Changing a nanobody against a Paenibacillaceae carrier protein

The target was a carrier domain-containing protein from Paenibacillaceae, or possibly one domain of it.

Target sequence: MSMAAEALTGKVVDIIAGIANRPAAETSAGHSLAEDLGIDSILMLELLARLEEEFGFELEIDDLRPEKLRSVEAVVRFVREKAGS

Starting nanobody: EVQLLESGGGEVQPGGSLRLSCAASGFTLSTGVNSWYRQAPGKQREWVSTIFSSGRARYAESVKGRFTISRDNAKNTLYLQMSSLRAEDTAVYYCATKLYDPDGEDGGVFVDYWGQGTLVTVKP

Backbone model:
């Protein structure tokens, strides 16, 4: 695992934790955005906007899928895919 | 009840302009991802443009520089400003919204809602 890949993961976790108003240290890969972190309709859209800004990618309508956005680890994979390897 | 109602379609000359409106009720547009699609006779529905809650807009290559998507949050209305219209822009235009539902069985899903469409005809 490269240092860049580890840094990307940490950054995504920090953003998710901030949006959910929780400490990053208490946010784990297995957490569900909706069920565990309480991310609702408004917070989900804020999260997506923050990710676009932070990682410089452009969302596509087809990216809005549960398998990409359901959990912390899914979001990390999604951002890694959009930002390249 | 979520509803989307398009208006503003009609006949226009080549090179002309038209503004489509989509009035939303039952939800706030800015809590969703709002799009325009179009379907010409005998063709598949195609994506035209999307505006995200942040205000960031995306456009199909065929309409870039000619169409502008915008949202008026005070009126809860989505717009598509069309200019430099061409015969190939003739289609029924649909307003659509994806809304995130956090109560979905899999920990949240996006649900699609569609309007009924408004016809735009660009005269030969």
């Amino acid at each position: 695992m490269s240092m860049a890949a580890e840094a990307l993961t940490g950054k995504v976790v920090d953003i998710i934790a901030g949006i959910a108003n929780r400490p990053a240290a208490e946010t784990s890969a297995g957490h569900s955005l909706a069920e565990d972190l309480g991310i609702d309709s408004i917070l989900m859209l804020e999260l997506l906007a923050r990710l676009e800004e932070e990682f410089g990618f452009e969302l596509e309508i087809d990216d809005l899928r549960p398998e990409k956005l359901r959990s912390v680890e899914a979001v990390v994979r999604f951002v890694r895919e959009k930002a390249g390897s | 009840e979520v509803q989307l109602l398009e208006s503003g379609g009609g006949e226009v000359q080549p090179g002309g302009s038209l503004r489509l409106s989509c009035a939303a009720s039952g939800f706030t547009l800015s809590t969703g991802v709002n799009s325009w699609y179009r379907q010409a006779p005998g063709k598949q529905r195609e994506w035209v443009s999307t505006i995200f809650s942040s205000g960031r807009a995306r456009y199909a290559e065929s309409v870039k520089g000619r169409f502008t998507i915008s949202r008026d949050n005070a009126k809860n209305t989505l717009y598509l400003q069309m200019s430099s219209l061409r015969a190939e822009d003739t289609a029924v235009y649909y307003c659509a919204t994806k809304l995130y539902d956090p109560d979905g069985e899999d920990g949240g899903v996006f649900v699609d809602y569609w309007g009924q469409g408004t016809l735009v005809t660009v005269k030969p």

The site spanned target helices and loops, mixing hydrophobic residues such as M44, L45, I61 and L64 with acidic E52, E58 and E60 and basic R70. Numbering runs sequentially along each chain, not by an antibody scheme. All structures and outcomes here were computed, and none was tested experimentally.

The first mutant, S53Y in CDR2, was predicted to bind better than the start and became the running best. The starting nanobody could not be placed reliably, whereas Y53 lay against target L45, A49 and L59 and hydrogen-bonded to target E52. Its ring and hydroxyl probably suited this boundary between oily and charged surface.

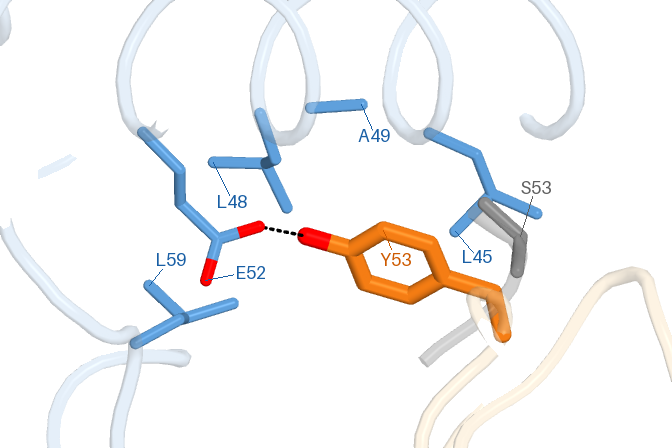
S53Y beside target L45, A49, E52 and L59, with the old side chain gray, the new one orange and target residues blue. These views use one predicted model apiece and draw its polar contacts as dashes; the text follows the consensus of the predictions, so the two can differ.

F52M with R56F was predicted to bind far worse. Binder F52 had covered target L59, E60 and I61, while R56 had formed salt bridges with target E52 and E58 and a hydrogen bond to the L59 backbone. The mutant had no dependable placement, and either loss could have been responsible.

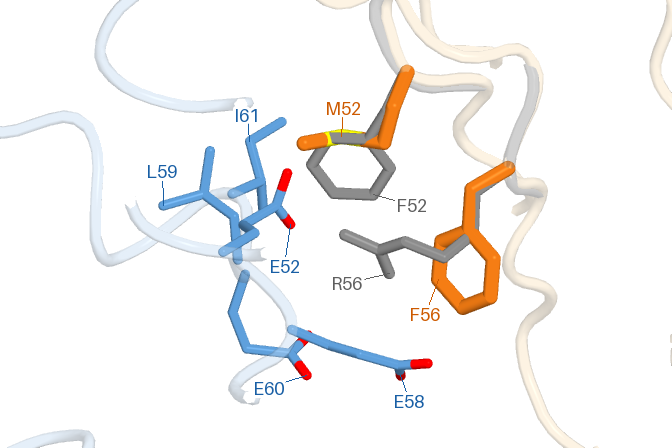
F52M and R56F overlaid on the earlier pose, near target E52, E58, L59, E60 and I61.

T31R with R58K left predicted binding about the same, and neither was kept. Binder R31 rested on target I42, which threonine had only grazed, while K58 retained the salt bridge to target E60 but lost the one to E58. A gain and a loss may have cancelled.

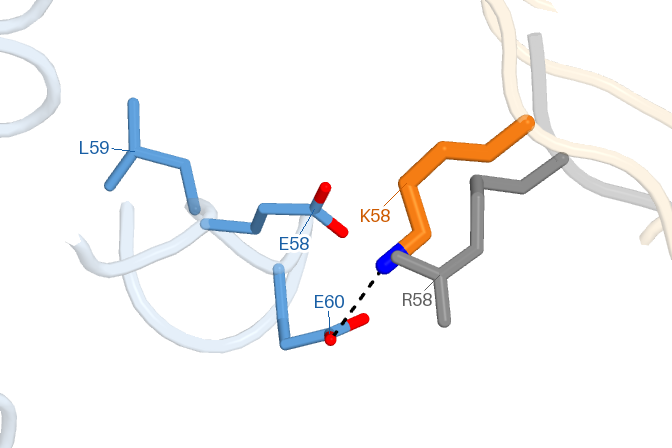
R58K beside target E58, L59 and E60.

F52L was expected to be a weaker binder. Without the ring that had covered target L59, E60 and I61, the nanobody's placement became uncertain, suggesting that this loop needed a broader, flatter partner than leucine.

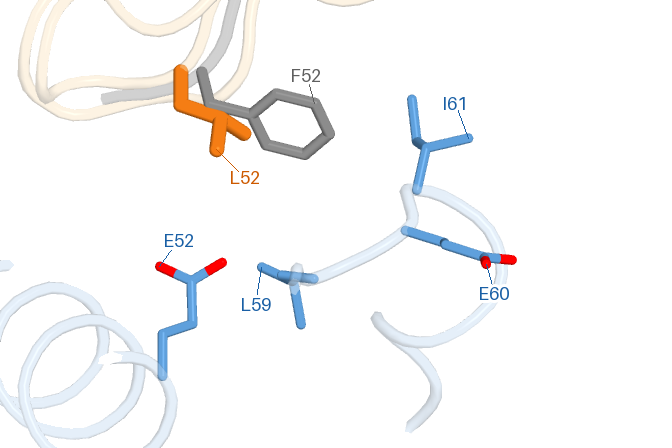
F52L near target E52, L59, E60 and I61.

Together, G32Q and Y53L made predicted binding far worse. Binder G32 had made no lasting contact, but Y53 had supplied packing and the hydrogen bond to target E52. No reliable arrangement remained, perhaps because leucine could not replace tyrosine or because CDR1 needed glycine's flexibility.

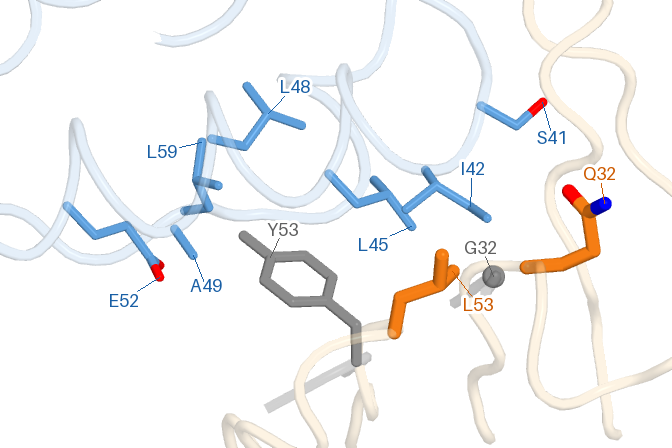
G32Q and Y53L near target S41, I42, L45 and E52.

The CDR3 pair Y100I and P102A was predicted to bind far worse. Binder Y100 had lain across target D40, S41 and M44, with P102 against D40. The mutant lacked a clear binding position, plausibly from losing an aromatic surface, proline's stiffening of the loop, or both.

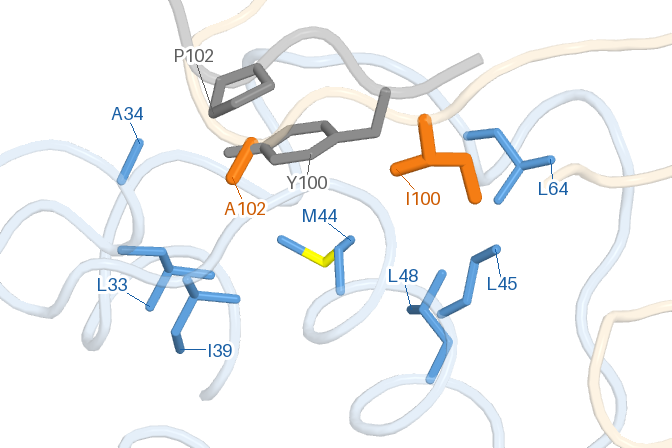
Y100I and P102A near target A34, I39, M44 and L45.

V33I with R58Q gave an expected stronger binder, and both changes were carried forward. Binder V33 had touched target I61 and L64, whereas I33 touched only L64. Binder Q58 gave up the salt bridges to target E58 and E60 and merely brushed that loop. These contacts did not explain the gain, though the bridges were evidently dispensable.

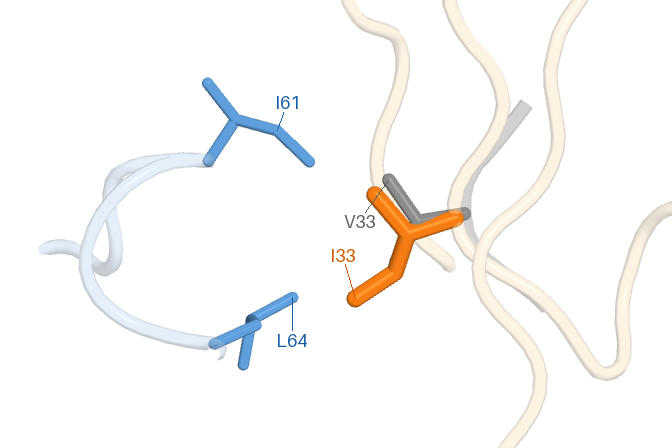
V33I beside target I61 and L64.

Combining R56F with G107N made predicted binding far worse, with no trustworthy placement. Binder G107 had only skimmed target S32, A34 and E35, while R56 had held target E52 and the L59 backbone through polar bonds that phenylalanine cannot make. That made R56F a suspect, but it was never tested alone.

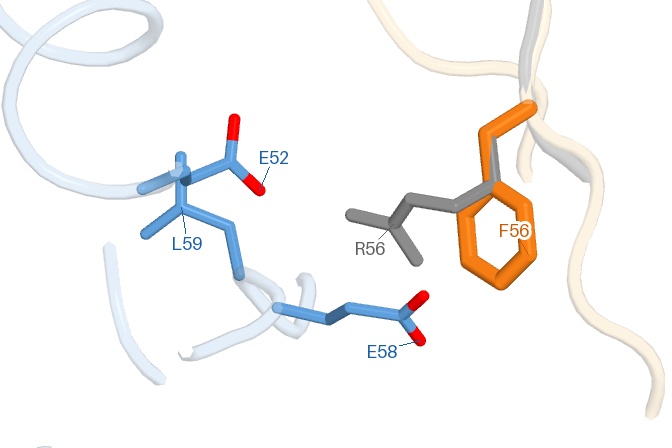
R56F overlaid on the earlier pose, beside target E52, E58 and L59.

F52W with K98L was predicted to bind better and became the running best. Binder W52 reached target I61 and L64 as well as phenylalanine's partners, L59 and E60. Binder L98 kept lysine's contact with target I61 but lost L64, and binder F110 gained target L45. Broader hydrophobic coverage probably helped, though neither change was isolated.

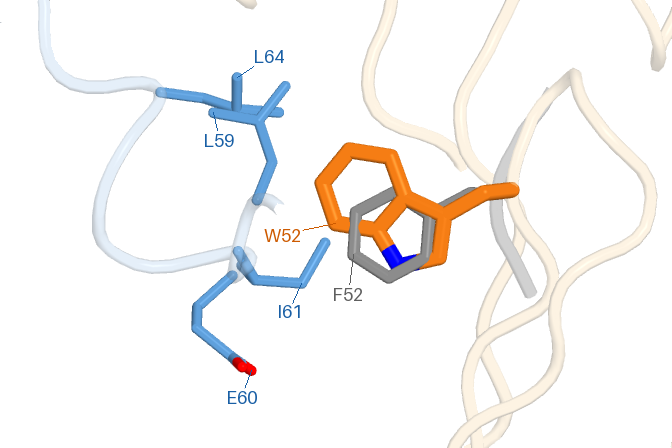
F52W beside target L59, E60, I61 and L64.

L98W was expected to be a stronger binder and was kept. Tryptophan covered target I61 and L64, where leucine had reached only I61, probably filling this hydrophobic patch better. Elsewhere, binder T31 gained target I42 and binder I33 gained target L45. Binder Y53 picked up target E46 but lost L48, A49 and its hydrogen bond to E52.

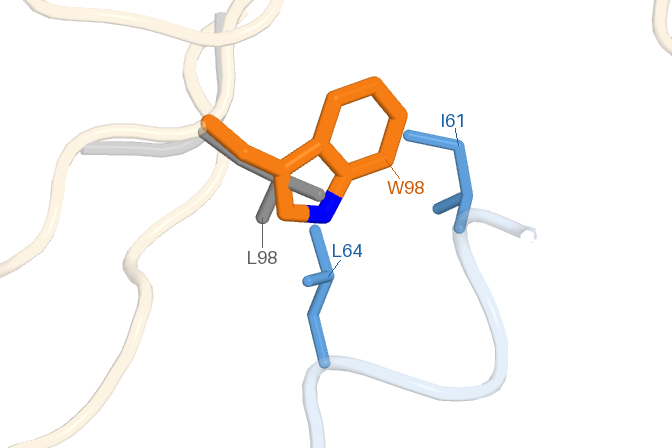
L98W beside target I61 and L64.

D106E made no appreciable difference to predicted binding, so the running best stood. Aspartate's salt bridge with target R70 gave way to a backbone hydrogen bond with the same residue, apparently an even trade.

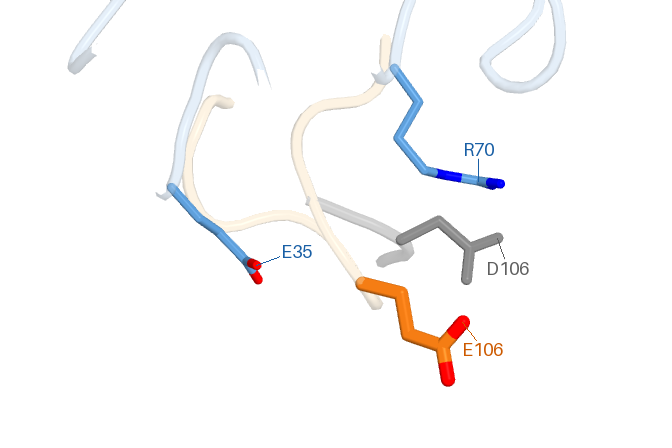
D106E near target E35 and R70.

With Y100L, the nanobody was expected to be a far weaker binder. Removing the tyrosine that covered target D40, S41 and M44 was enough to leave its placement unresolved. This partly polar patch seemed to need more than an aliphatic side chain.

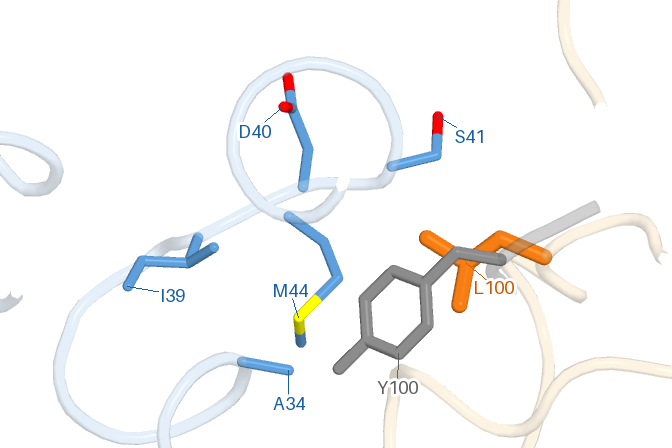
Y100L near target D40, S41 and M44.

G107L was predicted to bind far worse. Leucine pressed on target E35, which glycine had only skimmed, while binder T31 lost target I42 and binder Y53 lost target E46. Added bulk or reduced backbone freedom may have shifted the nanobody.

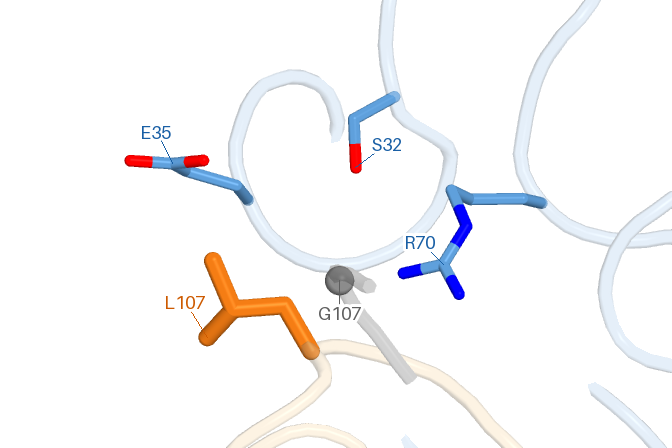
G107L near target S32, E35 and R70.

A mutant combining T28S, T31L, Y53S and D106E was predicted to bind better, and all four changes were kept. Binder residue 28 still made no lasting contact, L31 offered target I42 a more hydrophobic partner, and S53 kept target L45 but released E46. Binder E106 now touched target P66 and held R70 by both a salt bridge and a backbone hydrogen bond. Meanwhile, binder W52 lost target I61 and binder F110 lost target L45. No single change could be credited, and D106E alone had been neutral. Y53 may have become expendable once its original contacts shifted.

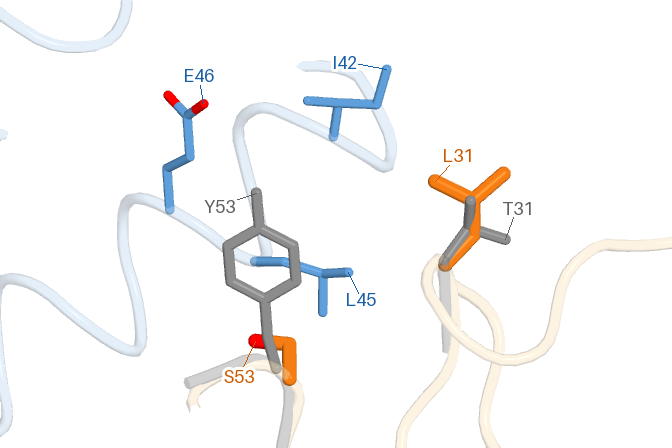
Y53S and T31L near target I42, L45 and E46.

R56Y gave an expected weaker binder. Tyrosine hydrogen-bonded to target E58, but arginine's salt bridges with target E52 and E58 and its bond to the L59 backbone disappeared. This acidic spot probably favored a positive charge.

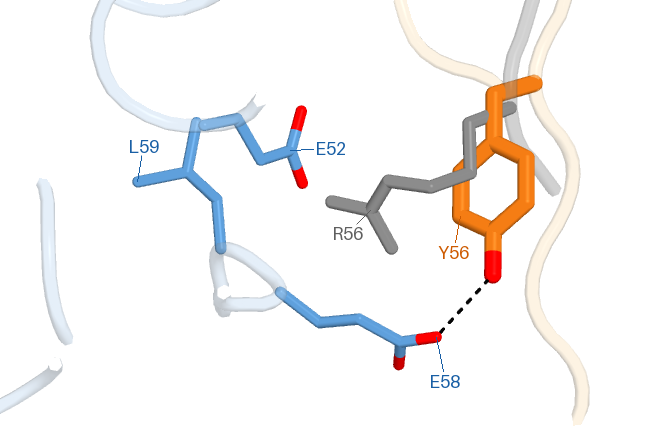
R56Y beside target E52, E58 and L59.

Predicted binding was far worse with L31T, W52F, Q58E and W98K together. Binder T31 only grazed target I42 and L45, and binder F52 and K98 both lost target L64. At binder position 58, a hydrogen bond to the target L59 backbone gave way to a negative charge near the target's own E58. Thinner packing and repulsion could both have contributed.

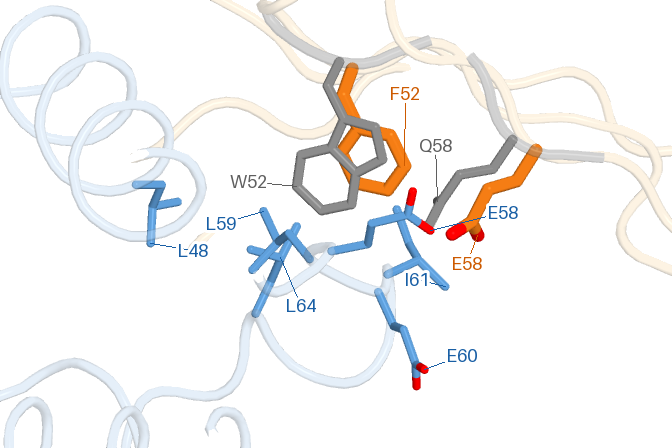
W52F and Q58E near target E58, L59, E60, I61 and L64.

L31T with P102D was predicted to bind worse and was set aside. The two positions still touched target I42 and D40, respectively, so the contacts offered no clear explanation. An acid beside target D40, a looser loop or the smaller residue at 31 might have mattered.

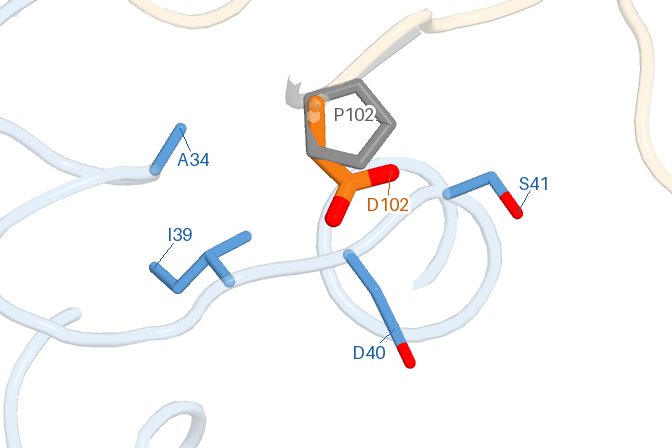
P102D near target A34, I39, D40 and S41.

The overall best carried T28S, T31L, V33I, F52W, R58Q, K98W and D106E, with position 53 back at serine. It was predicted to bind far better than the start, through a confidently modelled interface.

Final nanobody: EVQLLESGGGEVQPGGSLRLSCAASGFSLSLGINSWYRQAPGKQREWVSTIWSSGRAQYAESVKGRFTISRDNAKNTLYLQMSSLRAEDTAVYYCATWLYDPDGEEGGVFVDYWGQGTLVTVKP

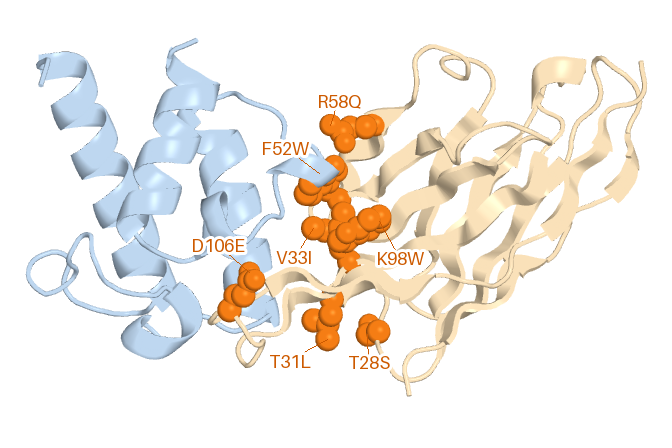
The final complex, with the target pale blue, the binder pale orange and side chains that differ from the start as orange spheres.

The predictions favored large aromatic side chains at the center of the interface: binder W52 and W98 over the target stretch from L59 to L64, and binder Y100 across target D40, S41 and M44. Hydrophobic binder L31, I33, V109 and F110 added packing, although none was tested individually. Around these, the favored design placed binder R56 against target E52 and E58, neutral binder Q58 at the target L59 backbone, and an acid at binder 106 near target R70. Serine sufficed at binder 53 in the final setting.

The predictions argued against leucine at binder 52 or 100, an uncharged aromatic at 56 and bulk in place of G107. Less certainly, because those changes came with others, they also disfavored acids at binder 58 or 102, where the target already presented negative charge.